Substitutions in a minibinder against a Mucor plumbeus protein

The target was the reverse transcriptase zinc-binding domain-containing protein from Mucor plumbeus.

Target sequence: MSTKYFKALPSSSPPSPPHSTLSSSKWKSFWKLQIPLNARNTWYRILHKKITTKKKLHLYIPSDYSDKCSLCPTHHQIENTEHFLFSCPLKYLVWTTALSLYIDPTLISCTYSQYLEFVYMTSSNTRTSSSPYPNLSVSQVFACIQQAIWNSHYRSVFDLIPFAPSHVLSSIQLTLFTLHSQENIHSII

Starting binder sequence: MKILTKEEAEEIAEKMKNGFYALGLIELIDKYPEYLEDEEIKEVFYRKLEKMLKLYRNGEDTVESQKKVLLELVDEVEEVVEKQAKQ

Co-folded model of the target and the binder:
């Protein structure tokens, strides 16, 4: 399995589906979010579909690249966009656990459609009142979870550090704690 | 498929720290990720995960309560594996 990625996604792609771009007001909200720079950069890449999956690599050079996810234990599942972002069993465990802990317990059964609602800022989910770090918005929590999963994926590709759900969840907790502390300092000053 | 033993579950429970980061069941997947690829075992795992997360949210995630859930997981996975072996 090659860990090498092709060049960035083509700069000219077919017109996006209507829901693939944010409205002007949502773009304003997106840029105002107090989230780490790398979390914003990752989310921006996802919104513009700048994702190189193994399915795409296999399509471009089938002799050099498998289309199978390297994180899945059996390596039998195709890494398409949904699998890359959400449905990989190891990633899904992190998504559902973190969303259940930090947003709403019912998200233990989160679907890809619900994940996309978070991505495009159309989710009606609110954070339950007992959720930790209560000064953070749904979008701030979401962005930190997504970045942690994205980062751990590429650490496995480039640094050969296995994707370990418990470690990803620990990094999410630390990131949310840090962001929560910064929001408290900002509101006092 | 490698199966978690009761001895391993007790060792995990004894090393767990209440409420710091990932729950003890999540650490199990670091070692046995194949549990997530068998649909029957995965269903058992997610039932136990949901139970563990409820303990955590209620502030009831002690060494003893987490150990109980881990031992339930061992028993129920063994039942699934035994059932599958009879197929």
């Amino acid at each position: 399995m090659s860990t090498k990625y092709f060049k960035a996604l083509p700069s000219s792609s077919p017109p996006s589906p209507p829901h693939s771009t944010l409205s002007s007001s949502k773009w304003k909200s997106f840029w105002k979010l107090q989230i780490p720079l790398n979390a914003r950069n990752t989310w921006y890449r996802i919104l513009h579909k700048k994702i190189t999956t193994k399915k795409k690599l296999h399509l471009y050079i089938p002799s050099d690249y498998s289309d199978k996810c390297s994180l899945c234990p059996t390596h039998h599942q195709i890494e398409n966009t949904e699998h890359f972002l959400f449905s990989c069993p190891l990633k899904y465990l992190v998504w559902t656990t973190a969303l259940s802990l930090y947003i709403d317990p019912t998200l233990i059964s989160c679907t890809y459609s619900q994940y996309l609602e978070f991505v495009y800022m159309t989710s009606s989910n609110t954070r339950t009142s007992s959720s930790p770090y209560p000064n953070l918005s749904v979008s701030q929590v979401f962005a930190c979870i997504q970045q942690a999963i994205w980062n751990s994926h590429y650490r496995s590709v480039f640094d050969l550090i296995p994707f370990a759900p418990s470690h990803v969840l620990s990094s999410i907790q630390l990131t949310l704690f840090t962001l929560h502390s910064q929001e408290n300092i900002h509101s006092i000053i | 498929m490698k199966i978690l033993t009761k001895e391993e579950a007790e060792e995990i429970a004894e090393k767990m720290k209440n409420g710091f980061y990932a729950l003890g069941l999540i650490e199990l997947i670091d070692k046995y990720p194949e549990y997530l690829e068998d649909e029957e075992i995965k269903e058992v795992f997610y039932r136990k995960l949901e139970k563990m997360l409820k303990l955590y949210r209620n502030g009831e995630d002690t060494v003893e309560s987490q150990k109980k859930v881990l031992l339930e997981l061992v028993d129920e996975v063994e039942e699934v594996v035994e059932k599958q072996a009879k197929q």

All structures and binding effects described here, however plausible, were computed rather than measured.

For the Ala22Ile, Glu50Gly mutant, predicted target affinity was similar to that of the starting design. Binder loop residue Ala22 had rested against target Ser166, whereas Ile22 only grazed target Thr97 and Leu101, and Gly50 gave up a marginal contact with target Ile108. Binder Leu23 picked up target Ser166 and Leu169, and binder Leu53 reached target Ile108, perhaps compensating. Neither substitution was kept.

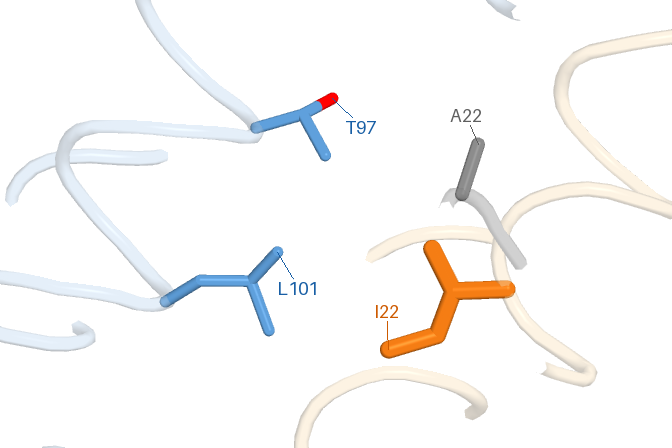
Ala22Ile near target Thr97 and Leu101, with the old binder laid onto the new pose (old side chain gray, new orange, target residues blue). In every panel, a dashed line is a polar contact in that particular model; the text follows the consensus of the predictions, so the two can differ.

Binding-wise, the Leu49Phe, Glu50Phe, Leu53Tyr mutant was predicted to be severely impaired. All three new rings on binder helix 4 contacted target Ile108, but position 53 left target Leu101 for Pro105. Binder Tyr56 also lost target Leu101, and binder Leu36 lost target Leu93. The added bulk may have kept the helix from seating properly, and the starting design remained the best so far.

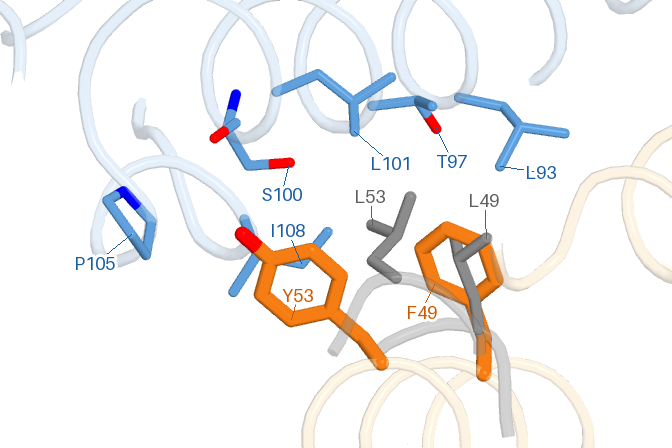
Leu53Tyr and Leu49Phe with target Leu93, Leu101, Pro105 and Ile108.

With Glu27Ala, Asp30Thr and Leu53Ala, the binder was expected to bind far worse. Asp30, on binder helix 2, had hydrogen-bonded to target Ser166, while binder Leu53 had covered target Leu101. The mutant adopted a different pose, with Thr30 against target Pro105 and Ile108 and Ala53 against target Pro165. Removing a polar and a hydrophobic anchor together probably undid the original orientation.

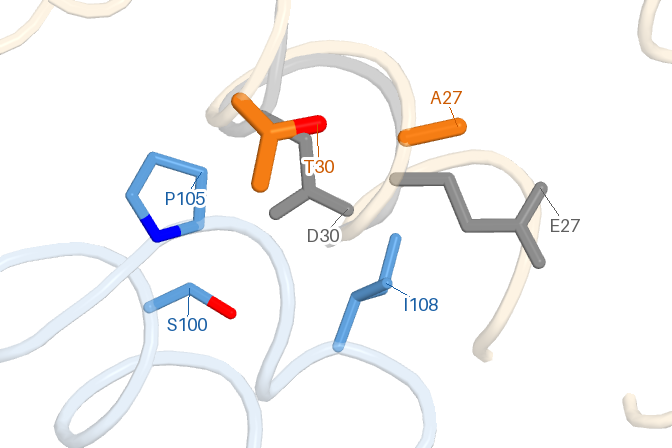
Asp30Thr and Glu27Ala near target Ser100, Pro105 and Ile108, with the old binder laid onto the new pose.

Introducing Glu34Gly, Leu49Met and Glu50Gln lowered predicted binding sharply. Met49 and Gln50 both lay against target Ile108, but binder Glu37 lost its hydrogen bonds to target Thr74, and binder Leu53 lost target Leu101. Gly34 shed only a faint contact with target Pro73, although a flexible glycine might also have loosened binder helix 3.

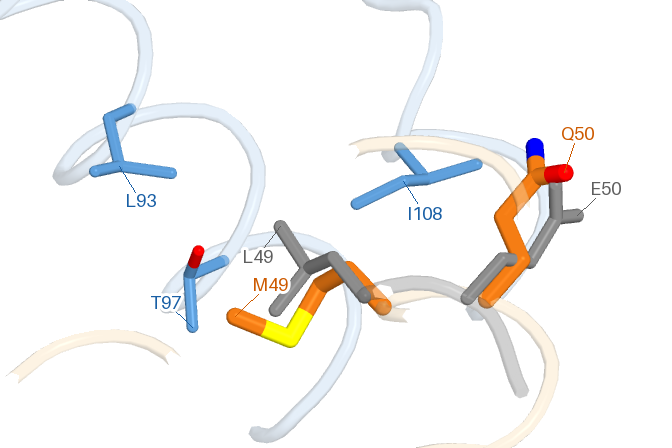
Leu49Met and Glu50Gln beside target Leu93, Thr97 and Ile108.

Following Tyr21Leu, Glu27His and Ile29Phe, computed binding was greatly reduced. Ile29, on binder helix 2, had sat against target Leu93, but Phe29 found no lasting partner. The pose shifted, bringing Leu21 to target Ile108 and His27 to target Ser109, and separating binder Leu53 from target Leu101. The new contacts apparently could not replace the original hydrophobic fit.

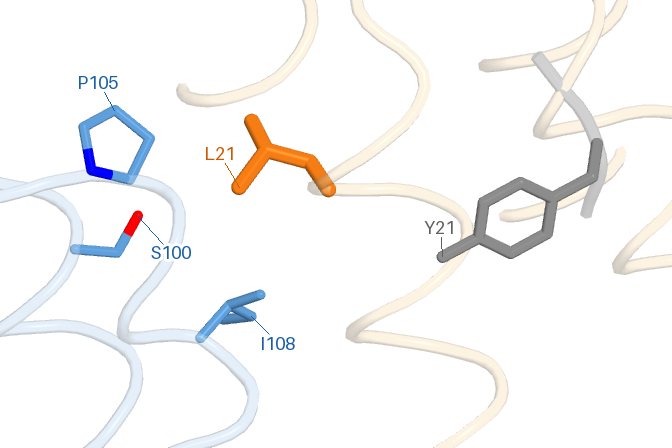
Tyr21Leu near target Ser100, Pro105 and Ile108, with the old binder laid onto the new pose.

For the Ile3Lys, Tyr21Thr, Asp38Asn mutant, predicted affinity was higher than for the starting design. None of these binder loop positions touched the target consistently before or after, so the contacts did not explain the gain. All three substitutions were carried forward as the best design so far.

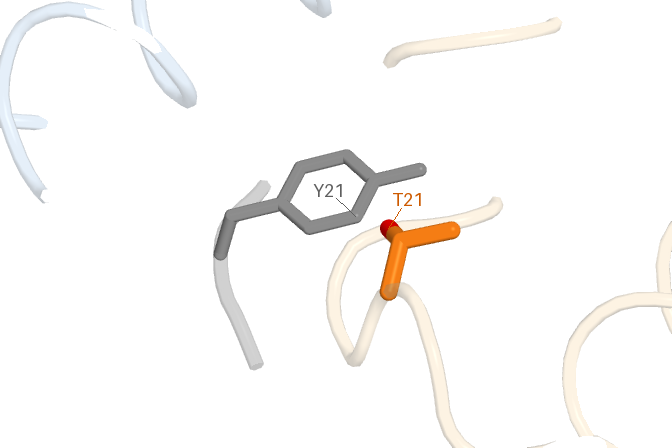
Tyr21Thr, with the old binder laid onto the new pose and no target residue close enough to draw.

In binding terms, the Tyr46Arg, Leu49Phe mutant was predicted to be badly impaired. On binder helix 4, Tyr46 had lain against target Tyr92 and Leu93, and Leu49 against target Ile108. The mutant could not be placed reliably on the target. A charge on this hydrophobic patch, extra bulk beside it, or both may have been responsible.

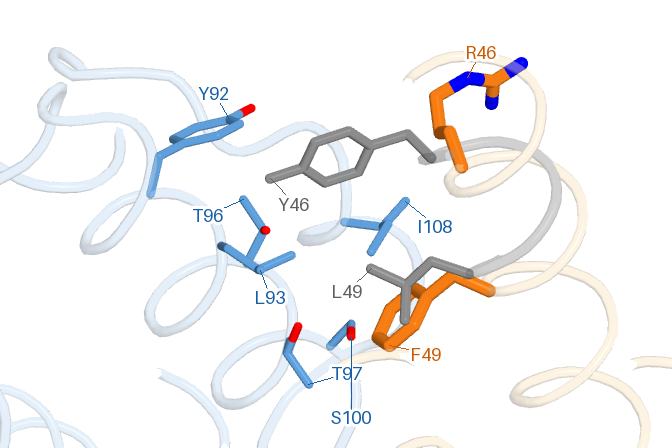
Leu49Phe and Tyr46Arg with target Tyr92, Leu93 and Ile108.

Once Glu14Arg, Lys31Arg and Leu36Phe were made, the binder was expected to bind much worse. Neither arginine engaged the target. Leu36, on binder helix 3, had nestled against target Pro89, Leu90 and Leu93, but Phe36 kept only Leu93, which binder Phe45 then lost. The ring was the likeliest culprit, perhaps too large for the site, though it was not tested alone.

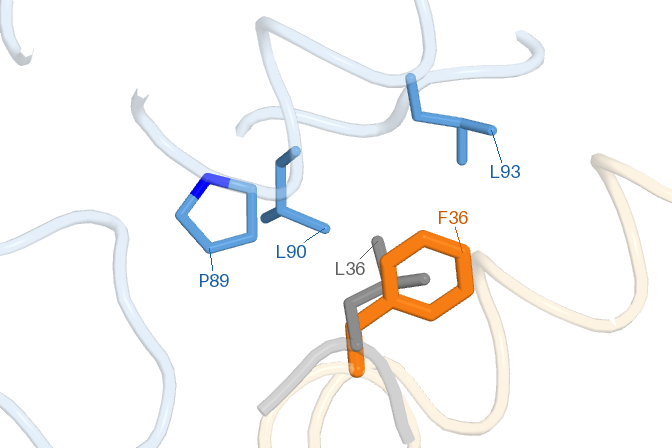
Leu36Phe against target Pro89, Leu90 and Leu93.

Introducing Asp30Phe and Glu37Asn was computed to lower binding substantially. In the best design so far, binder Asp30 hydrogen-bonded to the side chain and backbone of target Ser166, and binder Glu37 did the same at target Thr74. No dependable pose emerged for the mutant. Phenylalanine cannot form such bonds, and the shorter asparagine may have lacked the reach.

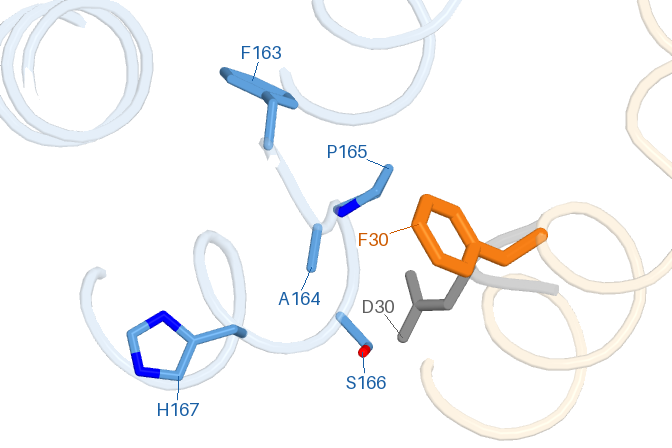
Asp30Phe near target Ala164, Pro165 and Ser166.

After Leu36Ile, Glu37Phe and Tyr46Phe, predicted binding was essentially unaltered. Ile36 retained target Pro89 and Leu90 but not Leu93. Phe37 traded the hydrogen bonds to target Thr74 for packing against target Cys72, Pro73, Pro89 and Leu90, while Phe46 kept target Tyr92 and Leu93 and added Ile108. Binder Asp30 and Pro33 lost some contacts. New hydrophobic packing seemed to balance the losses, and the best design so far stayed in place.

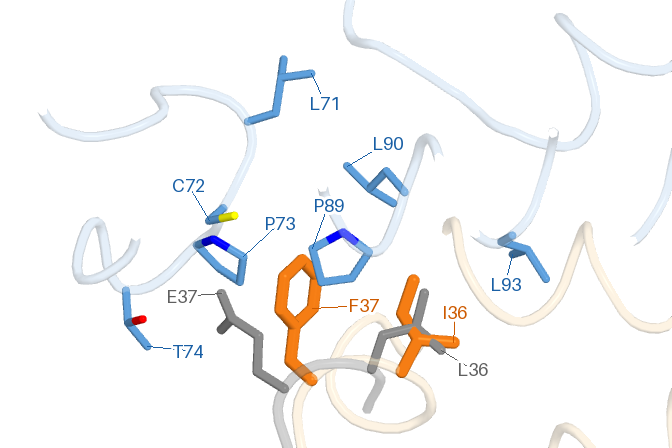
Glu37Phe and Leu36Ile with target Cys72, Pro73, Thr74, Pro89 and Leu90.

For the Ile26Gly, Asp30Asn, Arg57Glu mutant, predicted affinity was far below that of the best design so far. Ile26, on binder helix 2, had bridged target Leu93, Pro165, Ser166 and Leu169, which glycine has no side chain to do. Asn30 removed the charge facing target Ser166, and Glu57 reversed that of an arginine hydrogen-bonded to target Ser100. The mutant's placement was uncertain, and any of these changes could have contributed.

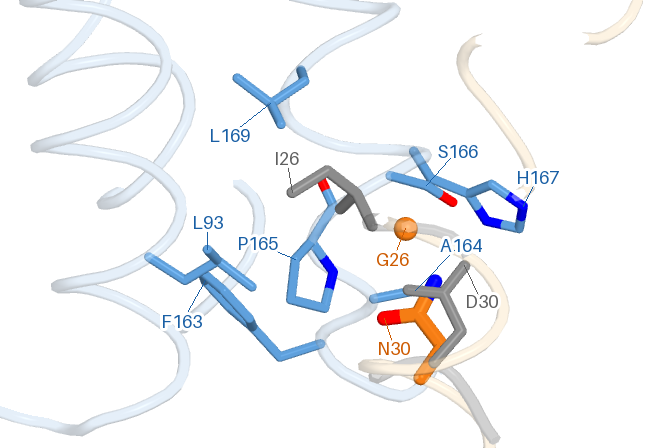
Ile26Gly and Asp30Asn, laid onto the earlier design's pose, near target Leu93, Pro165, Ser166 and Leu169.

Binding-wise, the Ile26Trp, Asp30Lys, Tyr46Val mutant was modelled as heavily impaired, and it had no reliable pose. Tryptophan may have overfilled the site between target Leu93 and Pro165, lysine could not accept the hydrogen bonds from target Ser166, and valine offered less surface to target Tyr92.

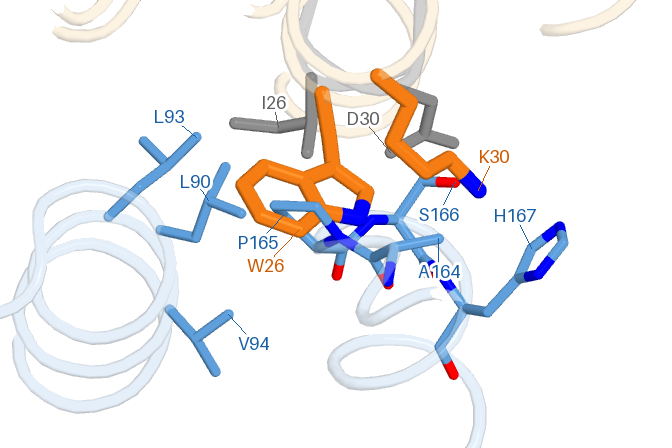
Ile26Trp and Asp30Lys, laid onto the earlier design's pose, near target Leu93, Ala164, Pro165 and Ser166.

With Ile26Tyr, Glu37Trp and Arg57Met, the binder was predicted to bind far worse. Its position was unresolved, leaving no trustworthy contacts to compare. Since a phenylalanine had been accommodated at binder position 37, losing the bonds to target Thr74 seemed an insufficient explanation. Crowding by Tyr26 or the larger Trp37 was plausible, as was the loss of binder Arg57 beside target Pro105.

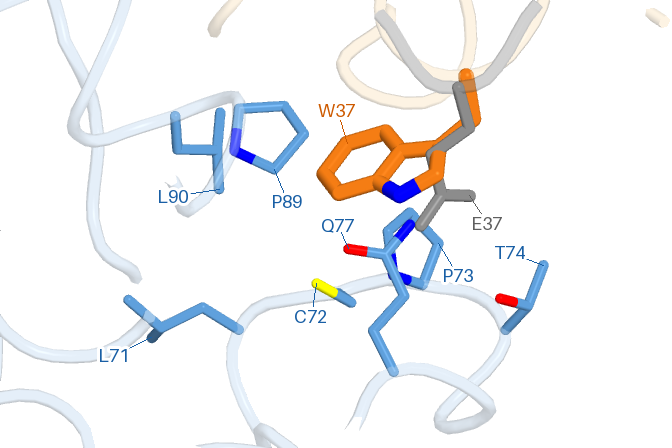
Glu37Trp near target Cys72, Pro73, Thr74, Pro89 and Leu90.

Introducing Met16Tyr, Asn18Pro and Phe20Gln raised predicted binding. These positions, in the loop before binder helix 2, made no persistent target contacts in either design. Proline might have stiffened the loop, but the contacts gave no explanation and no single substitution could be credited. This mutant became the best design so far.

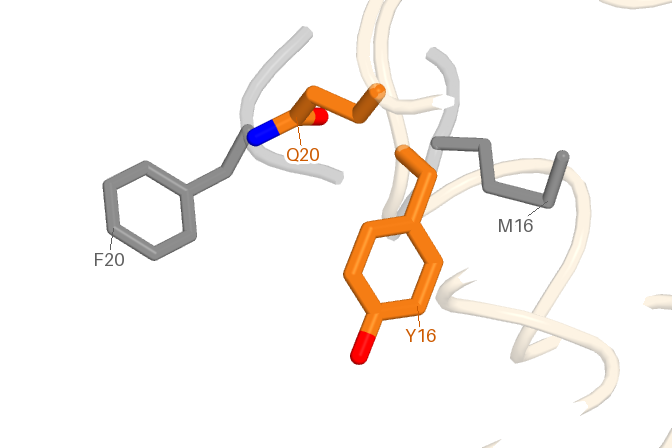
Phe20Gln and Met16Tyr, with the old binder laid onto the new pose and no target residue close enough to draw.

Following Tyr46Trp and Leu53Tyr, predicted binding was strongly reduced. Trp46 kept target Tyr92 and Leu93 and added Thr96 and Ile108, but Tyr53 lost target Leu101 and merely brushed Ser100. As in the earlier mutant containing Tyr53, broader contact elsewhere did not appear to make up for leaving Leu101.

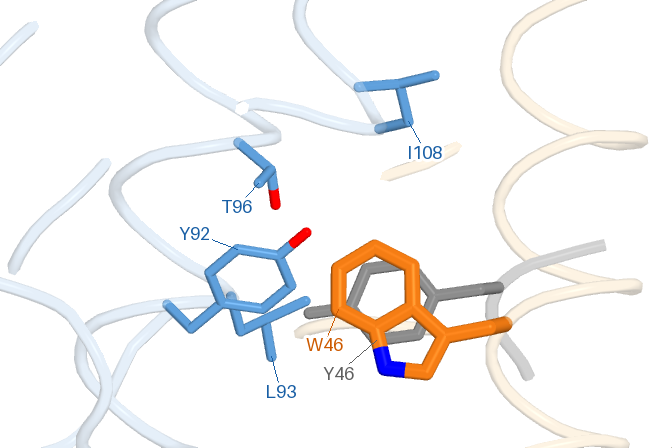
Tyr46Trp against target Tyr92, Leu93, Thr96 and Ile108.

For the Ile26Phe, Leu49Phe, Arg57His mutant, computed affinity was much lower than for the best design so far. Rings replaced the binder side chains that had met target Leu93, Ile108 and Pro105, respectively, and no convincing pose remained. The result again suggested limited room at binder positions 26 and 49, without separating their effects.

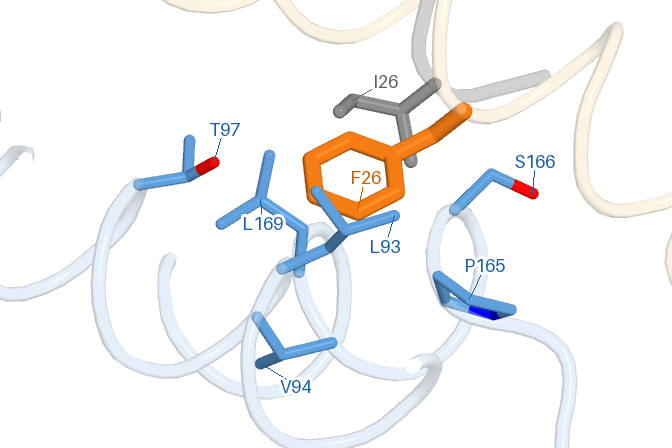
Ile26Phe near target Leu93, Pro165, Ser166 and Leu169.

As for binding, the Leu28Val, Gln66Val mutant was predicted to be improved. Neither position, on binder helices 2 and 5 respectively, held a steady target contact before or after. Binder Thr21, however, now rested against target Gln173, so a small internal adjustment may have brought its loop closer. Both valines were kept in the best design so far.

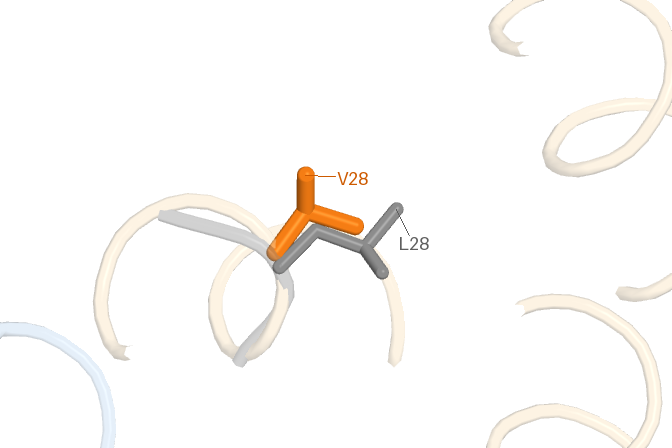
Leu28Val, with no target residue close enough to draw.

With Pro33Met, Leu36Ser and Glu37Asp, the binder was expected to bind far worse, and its pose became uncertain. All three lay on binder helix 3, where Pro33 had met target Pro73. Serine probably gave too little hydrophobic cover to target Pro89, Leu90 and Leu93, while aspartate may have been too short to reach target Thr74.

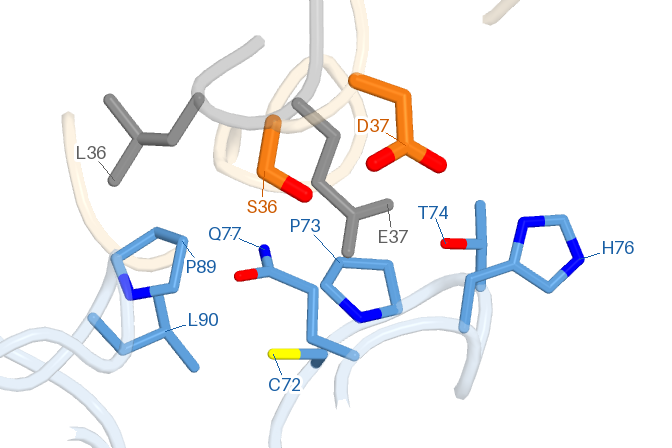
Glu37Asp and Leu36Ser, laid onto the earlier design's pose, near target Pro73, Thr74, Pro89 and Leu90.

The best design overall carried Ile3Lys, Met16Tyr, Asn18Pro, Phe20Gln, Tyr21Thr, Leu28Val, Asp38Asn and Gln66Val. It was predicted to bind far better than the starting design, through a confidently modelled interface.

Final binder sequence: MKKLTKEEAEEIAEKYKPGQTALGLIEVIDKYPEYLENEEIKEVFYRKLEKMLKLYRNGEDTVESVKKVLLELVDEVEEVVEKQAKQ

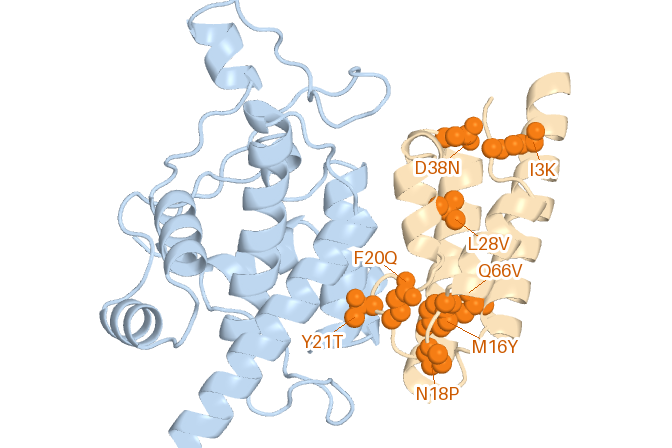
The final complex, with the target pale blue, the binder pale orange and side chains that differ from the start as orange spheres.

Against this target, the predictions favored a closely fitted hydrophobic face with polar anchors, although substitutions always came in groups and individual preferences remained inferences. On binder helix 2, they favored isoleucine at 26 and 29 against target Leu93, with Ile26 also reaching Pro165, Ser166 and Leu169, and aspartate at 30 to hydrogen-bond with target Ser166. On helix 3, position 36 suited leucine or isoleucine against target Pro89 and Leu90, and position 37 took either glutamate bonded to target Thr74 or phenylalanine packed around target Pro73. On helix 4, they favored tyrosine or phenylalanine at 46 against target Tyr92 and Leu93, leucines at 49 and 53 for target Ile108 and Leu101, and arginine at 57 beside target Pro105.

The predictions disfavored mutants with aromatic rings at binder positions 26, 29, 36, 49 or 53, with very small side chains at 26, 36 or 53, or without Asp30. Every predicted gain came from leaving these anchors intact and changing binder positions that had no steady contact with the target.